Designing a minibinder for a protein-tyrosine-phosphatase

How can a small protein grip a surface where nonpolar side chains lie among charged and polar groups? Covering the former is favorable, but taking water from the latter costs energy unless they find new partners. This site on a protein-tyrosine-phosphatase from Alphaproteobacteria poses that problem across helices and loops. All structures and binding outcomes here are computed predictions, and none comes from an experiment.

Target sequence: MTHFLDRPFAFSALAAPGLGPNGLMLCRCPGLRGGQPRTATPGSTTALEADLTLLASNGATDLVTLIGEDERGNLGVGALPRLAMDKGLSWREFPITDRTAPASGRQAEFDQLLDELLTDLAAGRRVAIHCQAGLGRTGLLAAGLLVRSGTGPDDAIALVRSARPGSIETSGQEDFIRKIEFRGLE

The 68-residue starting binder, our first lead: LPRVIMKQKSPDAWEFEALGVLAFILKFKGSFYVYIQVNEEPADEKPTLKEAAKVATRLVREKIKALQ

This is the structural model for those sequences.
């Protein structure tokens, strides 16, 4: 897993009819450089600025962060929300515990996130999604958007894994995706 | 040849543009990685900004020619 820090920052595009005209960008946490300091300082924001610039320049309008404030602090990316907004990204947070799915008490919040993102995607926004490595939790949200917009769960998992190999890391995440309900239209 | 404009967007990021065609450079671990919009992964890697900028400029111009 940490080997992903041997490569420069990049993203995986995921396009589908249910994800609007511009779709998703799936990526690792912006600003990770391996051996990075545990707390952000003025000198440590350079990596965040570069990675967020790449996302924005490639058309990202929104960034969804699936790692909470404590996890961001431990990764040295505490400045991420401010710098994302400085780059013009509409920033959202939905923390999910690493290698898990959203807790049952948060189902209504997760469903609301899916519906808000699908509305924004339909309006032409391009949504970047990240966690730490951009695989498990990121893949879970991406597949959730596909299922919520009408793709079958197994097809959604396959599409996300084709776009970003290694996505959706645990059986618990797969099970959660299989339980997401299609957003009824009638 | 179209004039390609470079703008440094942050300490480790540069954008290259002509006629709506974009390329980017990210500095990462001492190297300079060149991207051409809409590629997800870098198209090239160079040890210096000067060399990376030459590649970025060439890729923008090549893409413009391909559209003509």
């Amino acid at each position: 897993m940490t080997h992903f820090l041997d490569r420069p920052f990049a993203f995986s595009a995921l396009a589908a009819p249910g994800l609007g005209p511009n779709g998703l960008m799936l990526c690792r946490c912006p600003g990770l450089r391996g051996g990075q300091p545990r707390t952000a300082t003025p000198g440590s924001t350079t990596a965040l600025e570069a990675d967020l610039t790449l996302l924005a320049s490639n058309g990202a309008t929104d960034l969804v962060t699936l790692i909470g404030e404590d996890e961001r602090g431990n990764l040295g990316v505490g400045a991420l929300p401010r710098l994302a907004m400085d780059k013009g990204l509409s920033w959202r947070e939905f923390p999910i515990t690493d290698r898990t799915a959203p807790a049952s008490g948060r189902q209504a919040e997760f469903d609301q996130l899916l519906d808000e993102l699908l509305t924004d995607l339909a309006a032409g926004r391009r949504v970047a999604i990240h966690c730490q490595a951009g695989l498990g939790r990121t893949g879970l949200l991406a597949a959730g958007l596909l299922v919520r917009s009408g793709t079958g769960p197994d097809d959604a998992i396959a599409l996300v894994r084709s776009a970003r190999p290694g996505s959706i890391e645990t059986s618990g995440q797969e099970d959660f995706i299989r339980k997401i309900e299609f957003r009824g239209l009638e | 040849l179209p004039r390609v404009i470079m703008k440094q967007k942050s300490p480790d990021a540069w954008e290259f543009e002509a006629l709506g065609v974009l390329a980017f450079i990210l500095k990462f671990k001492g190297s300079f990685y060149v991207y051409i919009q809409v590629n997800e992964e870098p198209a090239d890697e160079k040890p210096t900004l000067k060399e990376a900028a030459k590649v970025a400029t060439r890729l923008v111009r090549e893409k413009i020619k391909a559209l003509q």

Each round alters the current lead, and every change is in the binder.

Problem 1. What follows from changing D to G at position 12, Y to M at position 33 and Y to L at position 35?

Solution. The variant ranks worse and is set aside. In the lead, loop residue D12 touches target T46. On strand 4, Y33 rests on target P8, while Y35 meets target L54 and hydrogen-bonds to the backbone of target F9. Leucine's side chain cannot make that bond, but with three changes and no reliable pose, the blame cannot be assigned.

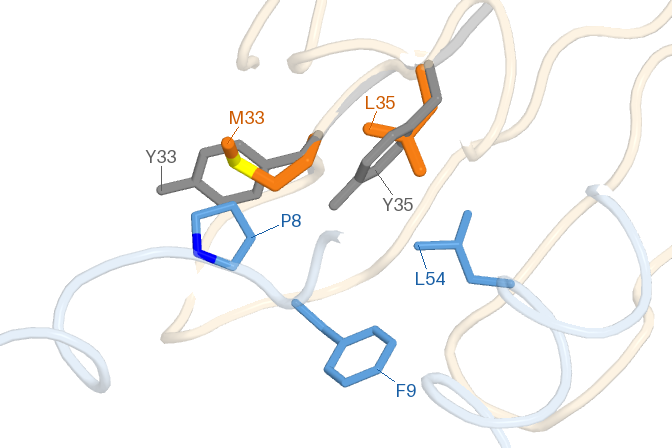
Y to L at position 35 and Y to M at position 33, overlaid on the lead's pose, with old side chains gray, new ones orange and target P8, F9 and L54 blue. Dashes in these pictures mark polar contacts in a single prediction; a bond that most other predictions lack is treated as absent in the text.

Problem 2. How does F to A at position 28, on strand 3, fare?

Solution. It ranks far worse, so F28 stays. The ring lies against target D6, R7, P8 and R33. The variant cannot be placed with confidence, but a methyl group is probably too small to cover that surface.

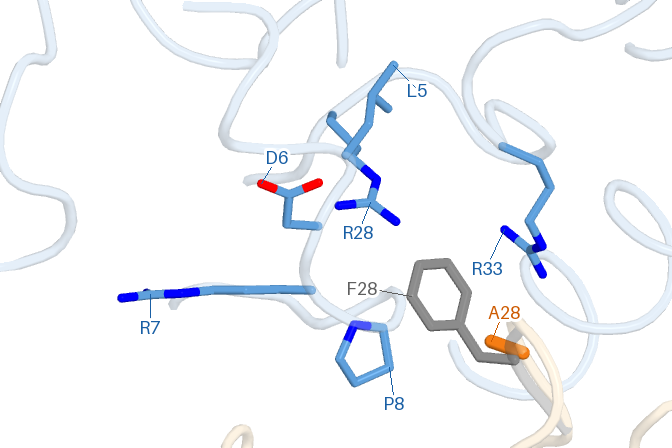
F to A at position 28, overlaid on the lead's pose near target D6, R7, P8 and R33.

Problem 3. What about L to I at position 26, on the same strand?

Solution. This ranks far worse and is dropped. Binder L26 sits against target A50 and L54, a nonpolar helical patch. Isoleucine is the same size but branches nearer the backbone, so shape may be the trouble, though no dependable pose confirms it.

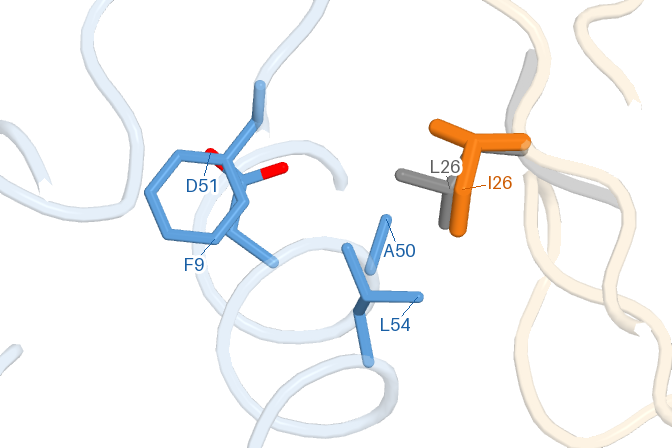
L to I at position 26, beside target F9, A50, D51 and L54.

Problem 4. Where does E to M at position 40, in a loop, leave the design?

Solution. It ranks worse, and the lead stands. Binder E40 lies along target F11, S12 and A13 and hydrogen-bonds to the backbone of that alanine. Methionine may add bulk without a comparable bond, although its placement is uncertain.

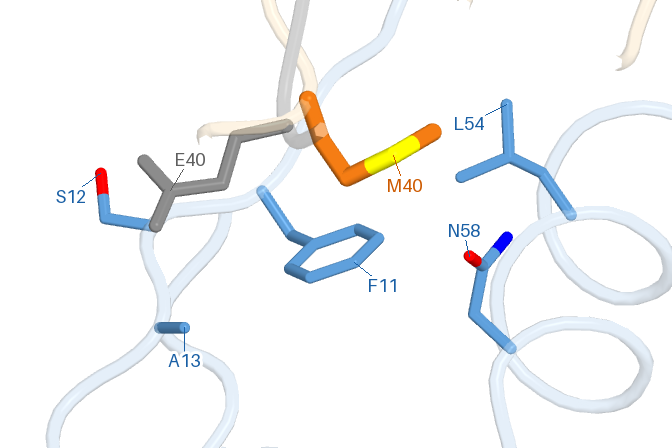
E to M at position 40, beside target F11, S12 and A13.

Problem 5. Suppose we combine A to L at position 13, E to L at position 40 and P to L at position 42. What happens?

Solution. The combination ranks far worse and is discarded. Binder A13, on strand 2, nestles against target A50 and T53, while loop residue P42 only grazes target P8. Crowding at position 13, loss of the E40 hydrogen bond or a looser loop could each contribute, and no trustworthy pose emerges.

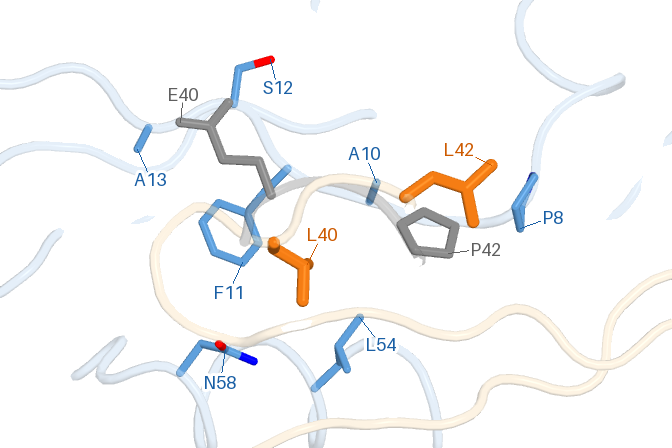
E to L at position 40 and P to L at position 42, near target P8, A10, F11, S12 and A13.

Problem 6. How do Y to F at position 33, Q to N at position 37 and E to D at position 41 fare together?

Solution. They rank far worse, and none is kept. Binder Y33, against target P8, gives up its hydroxyl. Loop residues Q37, skimming target S57 and N58, and E41, skimming target A10, each shorten by a carbon. The new pose is uncertain, and the old contacts do not explain so large a fall.

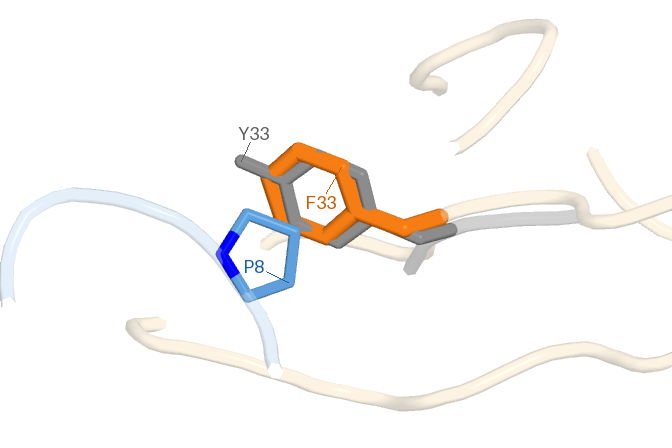
Y to F at position 33, beside target P8.

Problem 7. What does F to V at position 24, on strand 3, do?

Solution. The design ranks better and becomes the current lead. Binder F24 spans target L54, S57 and N58, whereas V24 touches only L54. Elsewhere, binder L22 gains contact with target S57, and binder K29 loses its hydrogen bond to the backbone of target L5. The smaller side chain may let the sheet settle more comfortably against the helix.

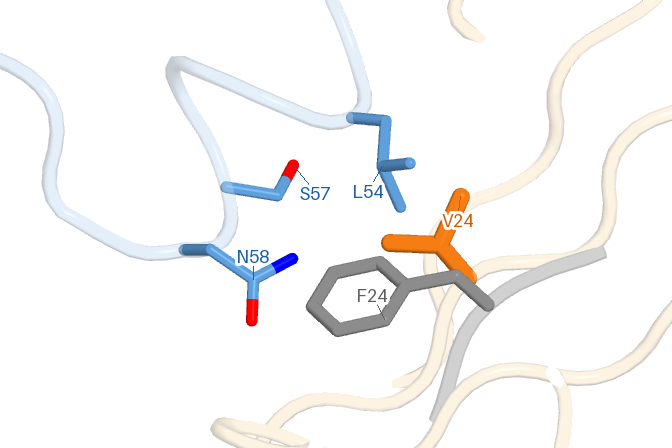
F to V at position 24, beside target L54, S57 and N58.

Problem 8. How does L to K at position 22, also on strand 3, compare?

Solution. It ranks about the same, so the lead keeps L22. Either residue leans on target S57, suggesting that lysine's hydrocarbon stem can stand in for leucine.

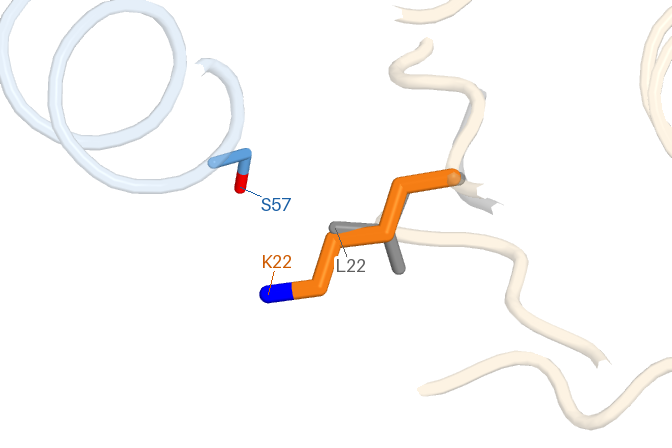
L to K at position 22, beside target S57.

Problem 9. What comes of S to A at position 10 together with V to G at position 38?

Solution. The pair ranks far better, and both changes carry forward. On strand 1, binder A10 touches target E49 just as serine does. Loop residue V38 hardly reaches target N58, but G38 hydrogen-bonds to it through its own backbone. Glycine's flexibility plausibly allows this approach, though neither change is tested alone.

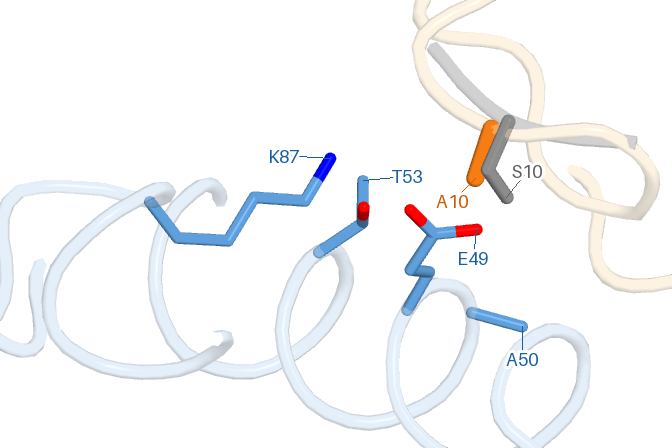
S to A at position 10, near target E49, A50, T53 and K87.

Problem 10. What is the effect of A to M at position 10, F to N at position 28 and E to R at position 40?

Solution. The result ranks far worse, leaving the lead in place. The changes affect contacts with target E49, the patch around target P8 and the loop around target F11, and the new arrangement is unresolved. Round 2 makes loss of the F28 ring a likely contributor.

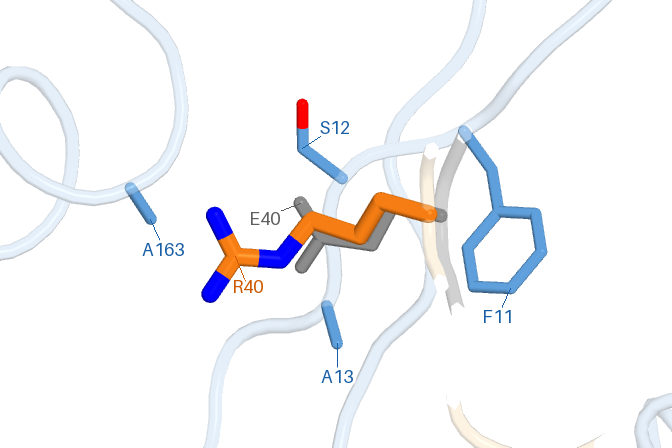
E to R at position 40, overlaid on the lead's pose near target F11, S12 and A13.

Problem 11. How does F to R at position 28 do on its own?

Solution. Arginine ranks far worse and is rejected. It might pair with target D6, but it would also bring positive charge near target R7 and R33. No convincing pose is found. With alanine also faring poorly, the position appears to need a broad nonpolar face.

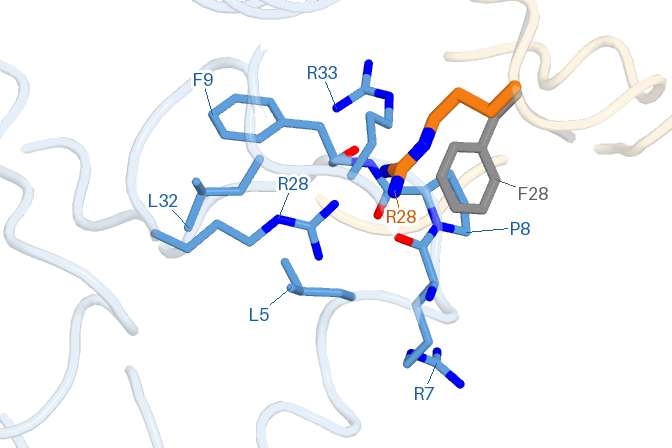
F to R at position 28, overlaid on the lead's pose near target R7, P8 and R33.

Problem 12. What happens with E to F at position 40?

Solution. The variant ranks worse, so the lead is unchanged. Binder F40 still touches target F11 and S12, but the hydrogen bond to target A13 is gone, as is the one from binder G38 to target N58. The bulky ring may push the binder's loop away from its polar partners.

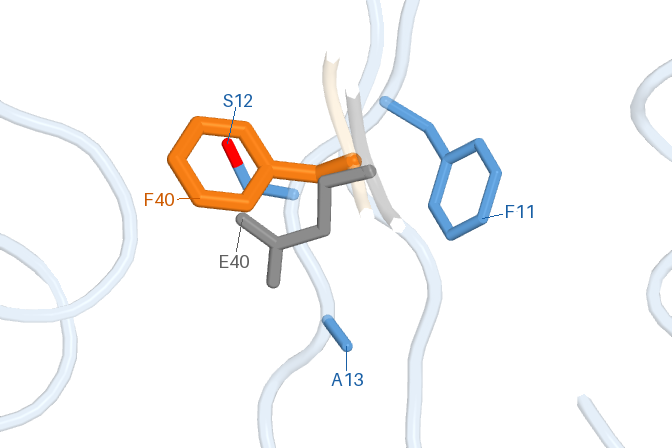
E to F at position 40, beside target F11, S12 and A13.

Problem 13. Where does L to M at position 26 rank?

Solution. It ranks worse, and L26 remains. Methionine keeps leucine's contacts with target A50 and L54 and also reaches target F9, so extra contact is no guarantee of improvement. Read with round 3, this suggests that leucine's shape suits the patch better than either a flexible chain or an earlier branch.

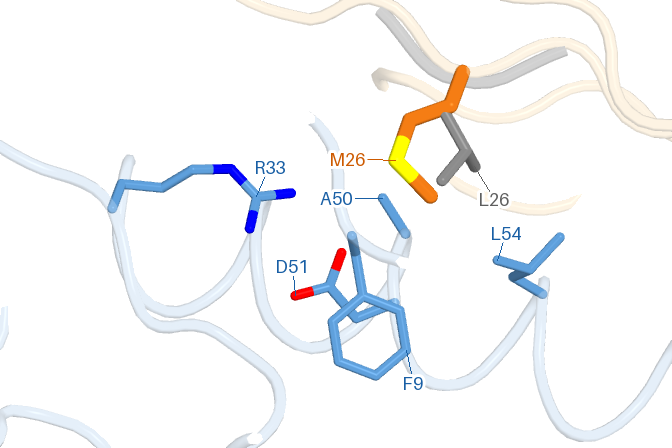
L to M at position 26, beside target F9, A50 and L54.

Problem 14. What does L to K at position 22 do now that the lead carries A10 and G38?

Solution. This time it ranks better, and K22 joins the current lead. Both side chains again rest on target S57, so the contacts do not explain the difference from round 8. The value of a change may depend on the sequence around it.

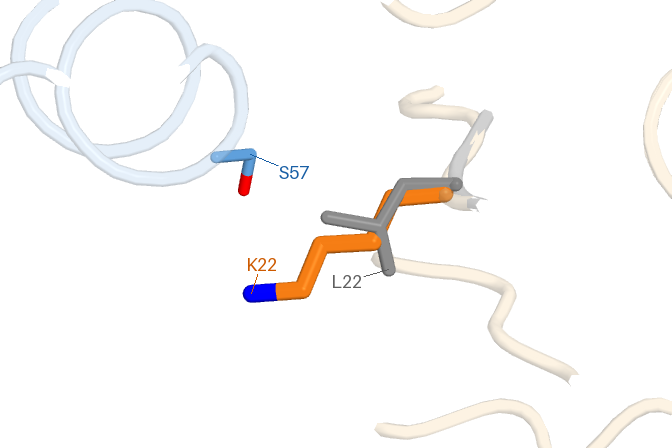
L to K at position 22, shown with target S57.

Problem 15. How does the design respond to A to M at position 10, D to V at position 12 and K to N at position 22?

Solution. It ranks far worse, and all three are dropped. In the lead, these positions touch target E49, T46 and S57 respectively, while the variant has no well-defined pose. Methionine at position 10 also appears in round 10 and may be too large, but neither round isolates it.

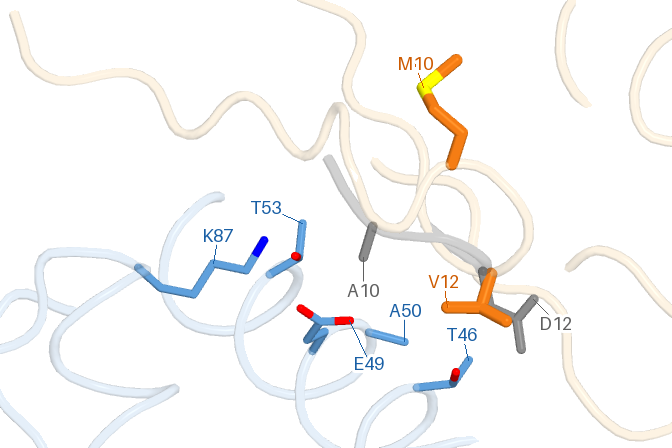
A to M at position 10 and D to V at position 12, overlaid on the lead's pose near target T46, E49 and T53.

Problem 16. What results from P to V at position 2, F to Y at position 32 and E to G at position 40?

Solution. The trio ranks better and takes the lead. Positions 2, in a loop, and 32, on strand 4, make no lasting contact with the target before or after. Binder G40 trades glutamate's packing and its bond to target A13 for a backbone-to-backbone hydrogen bond with target F11. Glycine may allow an approach that bulkier replacements block, although the credit cannot be divided among the three changes.

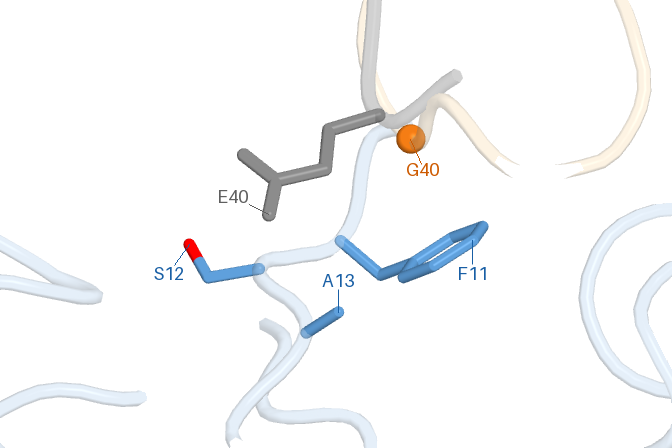
E to G at position 40, beside target F11, S12 and A13.

This design is the best overall and ranks far better than the start, from which it differs by V2, A10, K22, V24, Y32, G38 and G40. Its interface is predicted with confidence.

Final sequence: LVRVIMKQKAPDAWEFEALGVKAVILKFKGSYYVYIQGNGEPADEKPTLKEAAKVATRLVREKIKALQ

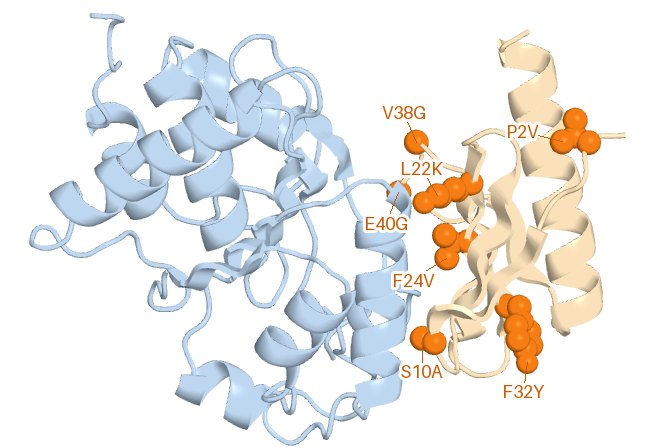
The final complex, with the target pale blue, the binder pale orange and side chains that differ from the start as orange spheres.

What does this target want from a binder? The predictions favor nonpolar side chains of particular shapes on strand 3: phenylalanine at position 28 against target D6, R7, P8 and R33, leucine at 26 against target A50 and L54, and a compact valine at 24 against target L54. Lysine at 22, beside target S57, matches or improves on leucine.

On evidence from combined changes, the predictions also favor alanines at binder positions 10 and 13, tyrosines at 33 and 35, and glycines at 38 and 40, whose backbones bond to target N58 and F11. Other modelled polar links, from residues never varied, join binder K9 to target K87, binder E15 to target S57 and, by a salt bridge, binder K29 to target D6.

For predicted binding, avoid a small or charged residue at position 28, isoleucine or methionine at 26, and bulky nonpolar side chains at 40.